# A nanobody against a RelE/ParE family toxin

The starting design is a 121-residue nanobody (VHH) placed against a type II toxin-antitoxin system RelE/ParE family toxin from an unclassified Brevundimonas. All structures and binding effects here are computed predictions, plausible perhaps, but unmeasured.

Target sequence: MPLRLVVAPLAQSQIDVILRTSTVDFGEAAGARYRMLLASAFRLLAEHPTHAVSRSLSLDHETVRLFHLRHARHLMTPRDRVASPRHVIAYRHDDLRIEIAQVLHDRMDIPARLR

Starting nanobody: QVQLQESGGGLVQAGGSLRLSCAASGRTDGINAMGWFRQAPGKEREFVAAIGIISGRTNYADSVKGRFTISRDNAKNTVYLQMNSLKPEDTAVYYCAAVRLTVNFREEEYWGQGTQVTVSS

A model of the two together, with the target as the first chain:
Amino acid sequence: MPLRLVVAPLAQSQIDVILRTSTVDFGEAAGARYRMLLASAFRLLAEHPTHAVSRSLSLDHETVRLFHLRHARHLMTPRDRVASPRHVIAYRHDDLRIEIAQVLHDRMDIPARLR
Amino acid sequence: QVQLQESGGGLVQAGGSLRLSCAASGRTDGINAMGWFRQAPGKEREFVAAIGIISGRTNYADSVKGRFTISRDNAKNTVYLQMNSLKPEDTAVYYCAAVRLTVNFREEEYWGQGTQVTVSS
């Protein structure tokens, strides 16, 4: 079975801002497509938390994995596909669950945001 | 909102084979895993096998590795359990299960009604 998904409160608030901004800037359909992209990426990571395109980032007290949403575009049909996703999922996992820790824009200093 | 329908159970002699099917219908968008559990009389339900719908990765209980194979037909929203080299201890009700992850990031769990598999000595 896939790992149980946990979305941390910080990640949920970041997701809410991303989706609201997408809707305001590009309309309700664009916001809906971005939400579907996030759900598709979370499904993939729950099945395969060490997916080859994700990478590890070592921090002082822990290791965090990073997955750029551009690598999940192909999971969506062309009709629903997000053209240029700009966010990175930062997550942790163990044998039982996967925790989405943050969802960050790829222009951010991601190591700094994770400390 | 997801309906699961098992088929293929029955009576078989030890050493024989059966193939179980589970067809999913209804709100099948977002199903990310399907699998099989079994429950023998007087015992707790136990995991048998599962397959990731996006990744195709499979997982098996140690007691069935090498004998059982799970596979999928995504076009039909159907998974199969090929059970070979059956033993009397495989006798159980076999339940199909599915996990759906919604676009609001909530997990939903669905179960079929079960199909009886009986393996005679």

Numbering runs sequentially along each chain, not by an antibody scheme, and residues belong to the nanobody unless marked as the target's.

CDR1 lies against target P2 and R43, while CDR2 gathers around target E47. CDR3 spans a target strand carrying R4 and L5 and a helical face that includes target R35, A39 and F42. Each step alters the parent sequence, meaning the best design so far, and substitutions carry forward only where stated.

## The CDR3 contacts and the CDR2 backbone

Q: V103 rests on target R35, and F105 on target I15, L38, A39 and F42. What does V103->L + F105->G do?

A: Predicted binding is greatly reduced, and no reliable pose emerges. Removing the aromatic ring from a hydrophobic patch is the likely cause, though this step does not separate the substitutions.

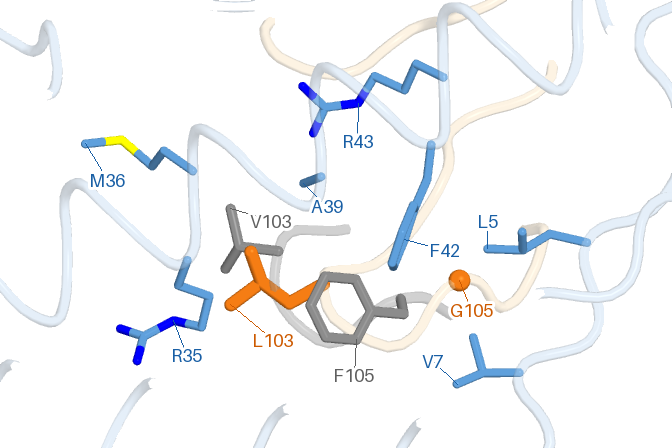
V103->L + F105->G on the parent's pose, with old side chains gray, new ones orange, and target residues, including R35, A39 and F42, blue. These views use one predicted model apiece and draw its polar contacts as dashes; only those that persist from model to model count as bonds in the text.

Q: I53 makes a backbone hydrogen bond to target E47. How does I53->K fare?

A: It is a poorer predicted binder. The bond persists and R57 gains one to the backbone of target E47, so the contacts do not explain the loss.

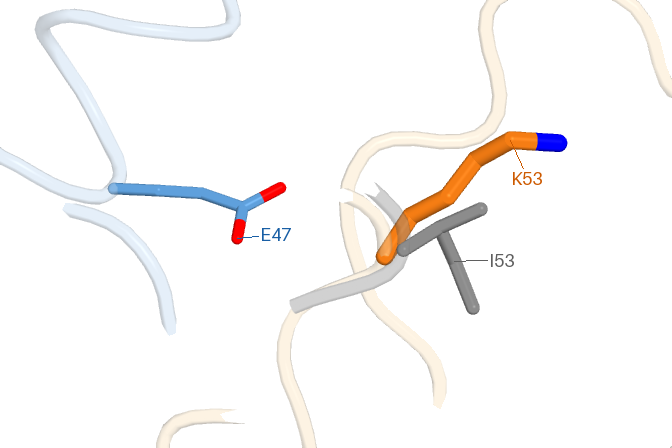
I53->K beside target E47.

Q: A33 touches target P2, S55 hydrogen-bonds to target E47, and L101 lies against target L5, F42 and R43. What follows from A33->I + S55->N + L101->E?

A: The modelled interface deteriorates sharply, leaving no dependable placement. Burying a charge at 101 beside nonpolar residues is probably costly, but the other substitutions may contribute.

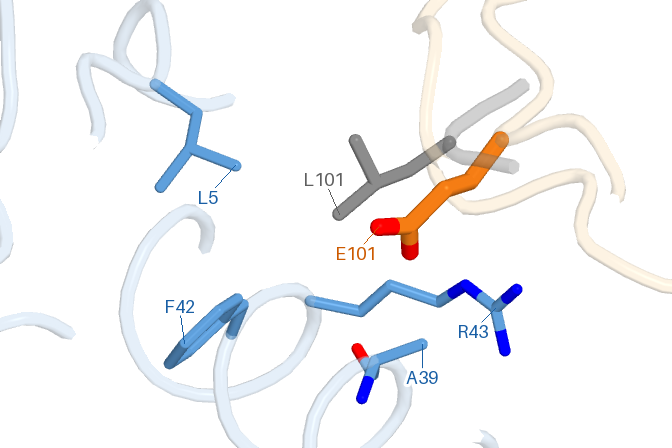
L101->E on the parent's pose, near target L5, F42 and R43.

Q: S55 bonds to target E47 through both backbone and side chain. Is S55->V expected to help or hurt?

A: It is expected to help, and V55 enters the parent sequence. Valine gives up the hydroxyl bond but keeps the backbone one and packs against target E47 and H48. G56 and R57 gain backbone bonds to target E47, while I54 leaves target L75. Valine may settle the loop so that its backbone holds the glutamate better.

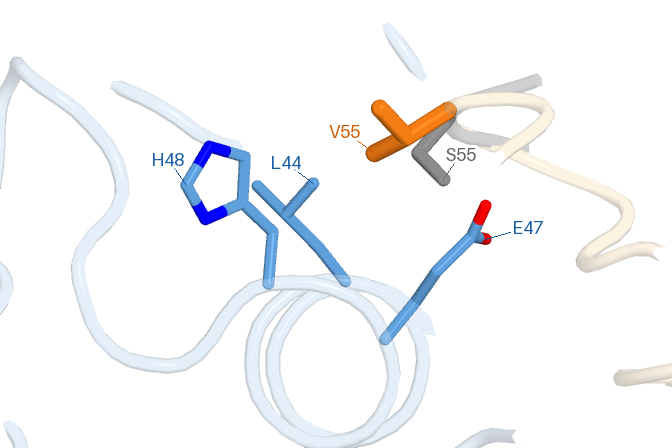
S55->V with target L44, E47 and H48.

Q: A33 meets target P2, G52 grazes target E47, and L101 covers target L5, F42 and R43. What about A33->S + G52->K + L101->N?

A: This is a much poorer predicted binder, with no trustworthy pose. Asparagine may suit the nonpolar surface badly, or lysine may crowd the space around 52.

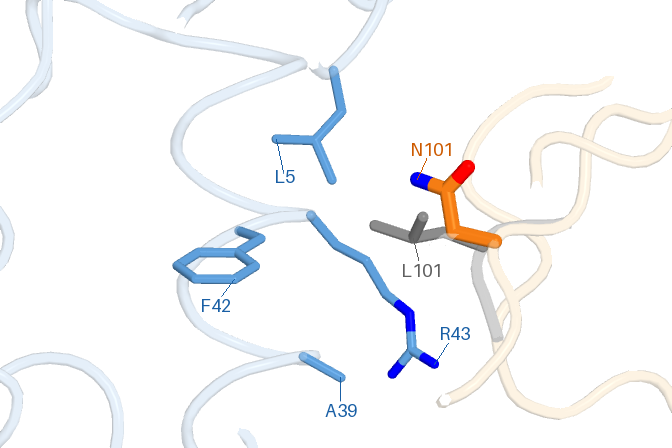
L101->N on the parent's pose, facing target L5, F42 and R43.

Q: R57 now makes a backbone bond to target E47. What happens with R57->L?

A: Predicted binding is strongly reduced. The nanobody adopts a different pose, with L57 against target R43, which suggests that this parent's CDR2 arrangement is easily disturbed.

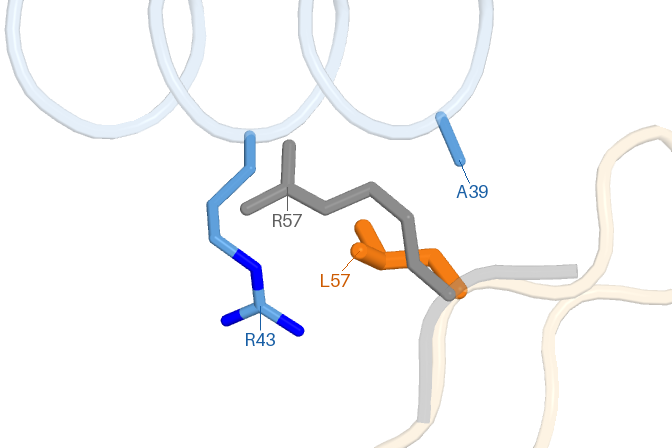
R57->L near target A39 and R43, with the parent overlaid on the new pose.

## Along the target helix from R35 to E47

Q: G30 brushes target R43, T102 brushes target A39 and R43, and the G56 backbone bonds to target E47. How does G30->T + G56->V + T102->A turn out?

A: The modelled interface deteriorates badly, and the pose becomes uncertain. Glycine permits backbone shapes that branched residues resist, so either glycine replacement could strain its loop.

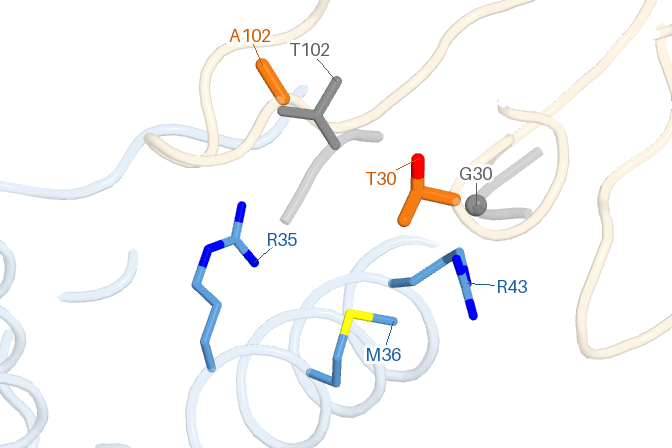
G30->T + T102->A with target R35, M36 and R43.

Q: I54 packs against target R43 and L44, L101 against target L5, F42 and R43, and V103 against target R35 and M36. What does I54->R + L101->E + V103->A do?

A: It is expected to hurt severely, and no convincing pose remains. Two hydrophobic side chains become charged and a third shrinks, probably undermining packing along the helix.

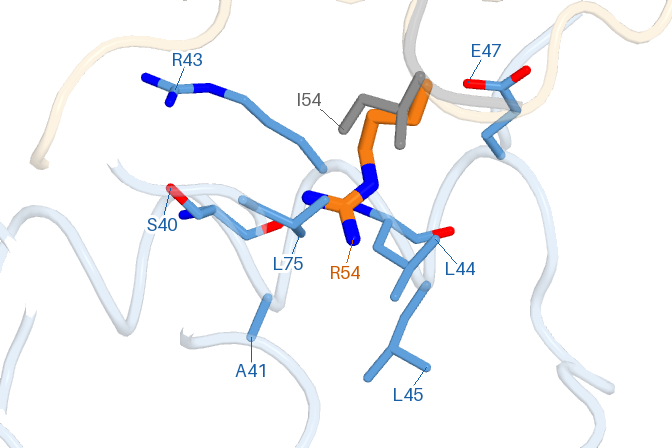
I54->R on the parent's pose, among target R43, L44, E47 and L75.

Q: G30 skims target R43, N32 touches target P2 and R43, and V103 meets target R35 and M36. What comes of G30->D + N32->Y + V103->I?

A: Predicted binding is essentially unchanged, so the parent sequence stays. D30 forms a salt bridge with target R43 and Y32 adds target A46, but I103 lacks valine's backbone bond to target R35. Gains and losses may cancel.

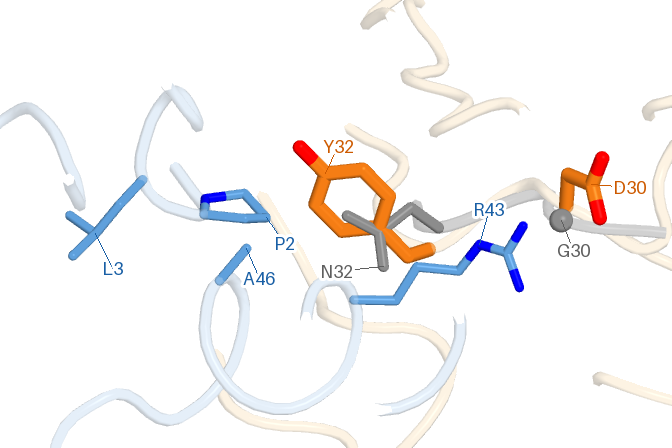
G30->D + N32->Y beside target P2, R43 and A46.

Q: A50 touches target M1, V55 sits on target E47 and H48, and V103 on target R35 and M36. How does A50->M + V55->Q + V103->Y compare?

A: It is a poorer predicted binder. Q55 hydrogen-bonds to target H48 and H51 and Y103 adds target A39, but M50 loses target M1 and only grazes target P2. The new polar bonds may not repay the lost packing and the cost of shedding water.

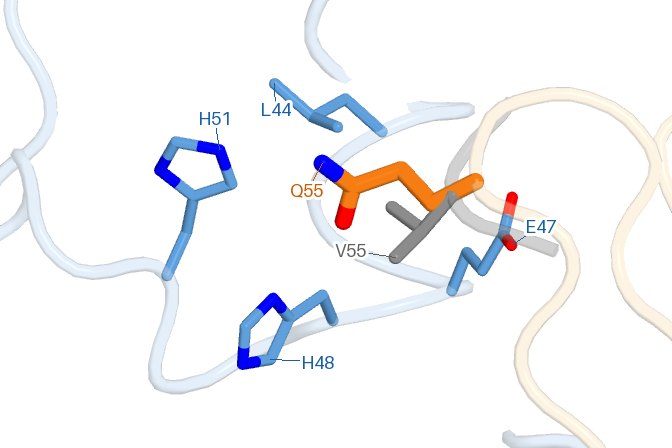
V55->Q with target L44, E47, H48 and H51.

Q: V55 leans on target E47 and H48, while T102 lightly contacts target A39 and R43. What is the effect of V55->S + T102->S?

A: Predicted binding is much reduced. S55 regains its side-chain bond to target E47, but the backbone bonds from G56 and R57 disappear. S102 makes no lasting contact, and L101 leaves target F42. This supports a loop-shaping role for V55, although T102->S may share the blame.

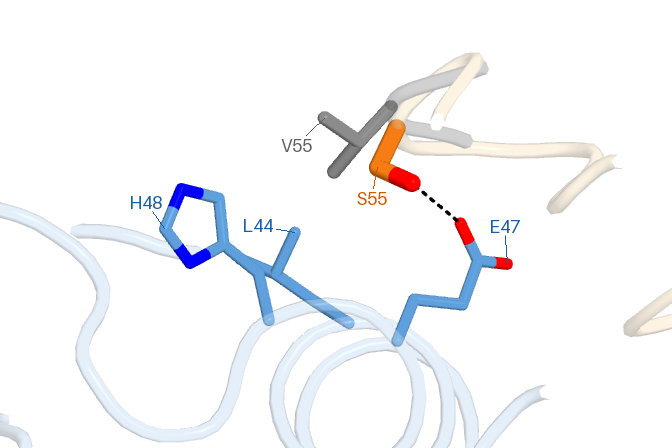
V55->S near target L44, E47 and H48.

## The target's N-terminal segment and the neighboring helices

Q: N32 lies against target P2 and R43, and the I53 backbone bonds to target E47. What does N32->K + I53->W bring?

A: The modelled interface improves, and both substitutions join the parent sequence. K32 keeps the packing and adds a hydrogen bond to the backbone of target L3. W53 retains the backbone bond, while V55 loses target H48. Lysine's reach is a plausible explanation, but neither substitution is tested alone.

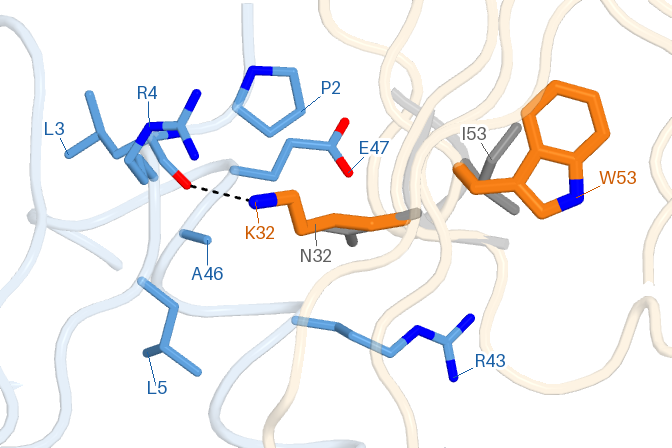
N32->K + I53->W with target P2, L3, R43 and E47.

Q: F105 nestles among target I15, L38, A39 and F42. How does F105->L fare?

A: It is a far poorer predicted binder. Leucine reaches only target A39 and F42, and E107 loses its packing on target R4. The patch seems to need phenylalanine's size and shape as well as its hydrophobicity.

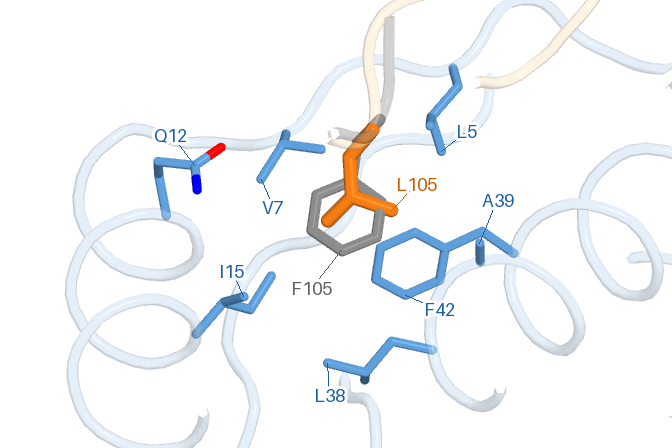
F105->L among target I15, L38, A39 and F42.

Q: I31 makes a backbone bond to target R43, while E107 packs against target R4 and L5 and bonds to the latter's backbone. What follows from I31->L + E107->A?

A: Predicted binding is reduced. L31 keeps its bond, but A107 has no stable contact, so the lost hold on the strand is the likelier cause.

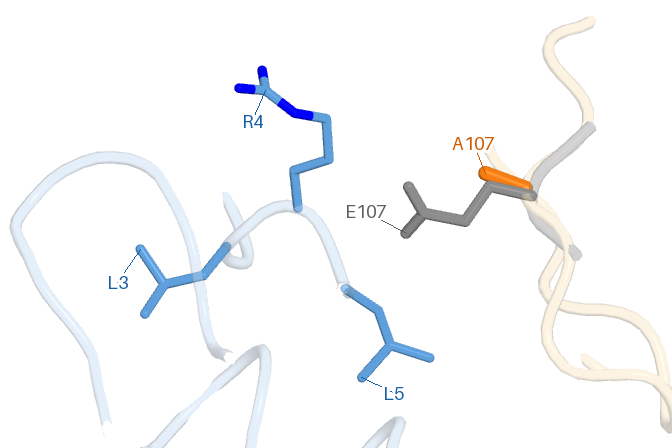
E107->A beside target L3, R4 and L5.

Q: With E107 lying along target R4 and L5, what does E107->L do?

A: The modelled interface deteriorates greatly, with no reliable placement. Leucine offers similar bulk but its side chain cannot hydrogen-bond, suggesting that this strand needs a polar partner.

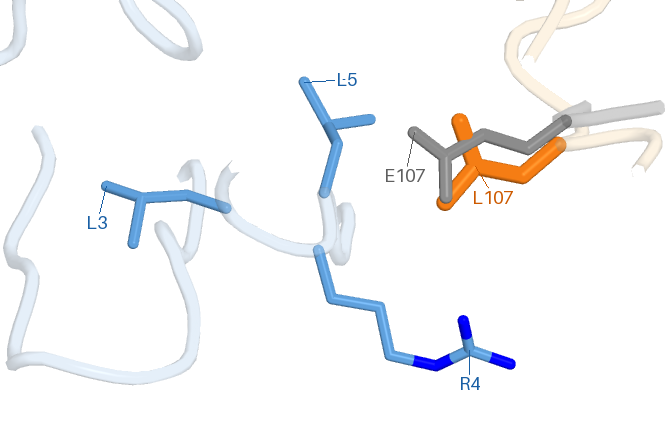
E107->L with target L3, R4 and L5.

Q: V55 contacts target E47, N104 hydrogen-bonds to target R35, and F105 covers the patch around target F42. What about V55->S + N104->Q + F105->T?

A: The combination is expected to hurt greatly, and the pose is unresolved. Earlier steps make both 55 and 105 suspects, while the effect of Q104 cannot be separated.

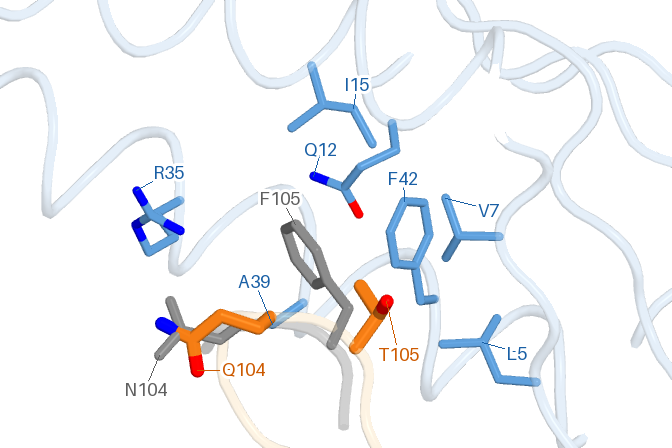
N104->Q + F105->T on the parent's pose, near target I15, R35 and F42.

## Around target P2, R43 and E47

Q: A33 touches target P2, and V55 and G56 make backbone bonds to target E47. How does A33->Y + V55->H + G56->K turn out?

A: Predicted binding is sharply reduced, without a credible pose. Three larger side chains may crowd the interface or distort CDR2.

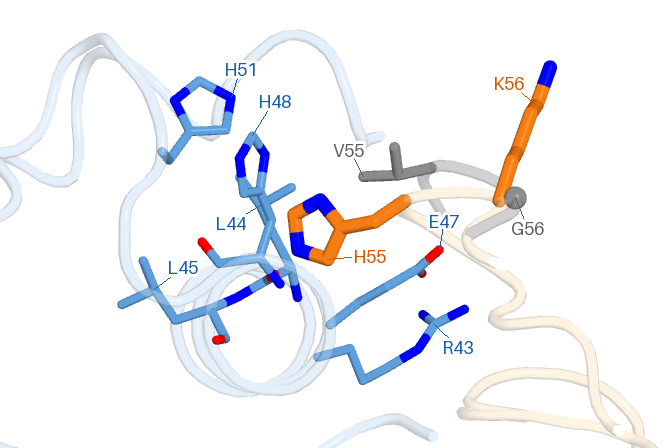
V55->H + G56->K on the parent's pose, by target L44, E47 and H48.

Q: K32 packs against target P2 and R43 and bonds to the backbone of target L3. What happens with K32->D?

A: The result is a much poorer predicted binder. Aspartate forms a salt bridge with target R43 but loses target P2 and L3. Lysine's link to the N-terminal segment appears to be worth more than that charge pair.

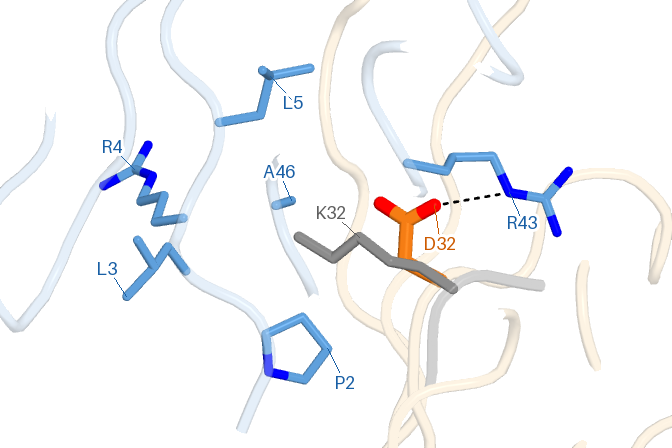
K32->D with target P2, L3 and R43.

Q: G30 grazes target R43, R57 packs against and bonds to target E47, and V99 now has no persistent contact. What does G30->E + R57->L + V99->E do?

A: Predicted binding is improved, and all three are kept. E30 forms a salt bridge with target R43, E99 rests on target M1, and L57 keeps the backbone bond while packing against target E47 and H48. Since R57->L alone is strongly unfavorable in an earlier parent, its effect seems to depend on the surrounding sequence. No single substitution can take the credit.

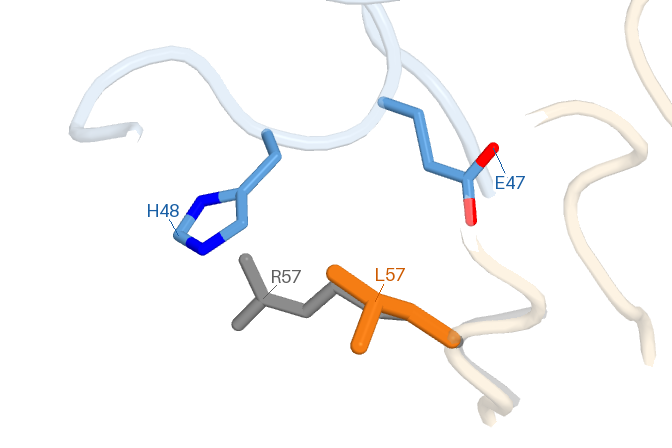
R57->L beside target E47 and H48.

## The whole interface

That last step gives the best design, a far better predicted binder than the start, with a confidently modelled interface. It carries G30->E + N32->K + I53->W + S55->V + R57->L + V99->E.

Final nanobody: QVQLQESGGGLVQAGGSLRLSCAASGRTDEIKAMGWFRQAPGKEREFVAAIGWIVGLTNYADSVKGRFTISRDNAKNTVYLQMNSLKPEDTAVYYCAAERLTVNFREEEYWGQGTQVTVSS

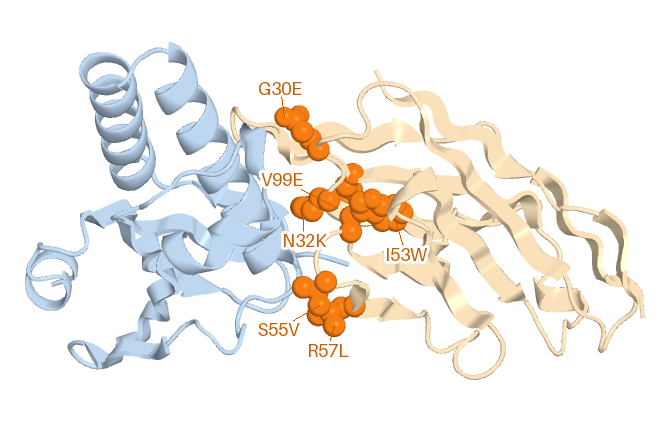
The final complex, with the target pale blue, the nanobody pale orange, and side chains that differ from the start as orange spheres.

The predictions favor a hydrophobic center, with phenylalanine at 105 against target I15, L38, A39 and F42. Nonpolar I54 and L101 appear to support it, though they are only ever replaced alongside other residues. Target E47 is held by the backbone of residues 53 to 57, where valine is preferred to serine at 55 and glycine is probably safest at 56. The target's N-terminal backbone favors long polar partners: K32 for target L3 and E107 for target L5. W53 is supported only together with K32, and E30, L57 and E99 only as a group.

The predictions argue against shrinking 105, making 107 nonpolar, or placing aspartate at 32 or lysine at 53, and less directly against polar residues at 101. They also disfavor gaining a salt bridge or side-chain hydrogen bond at the expense of these backbone bonds and packing contacts.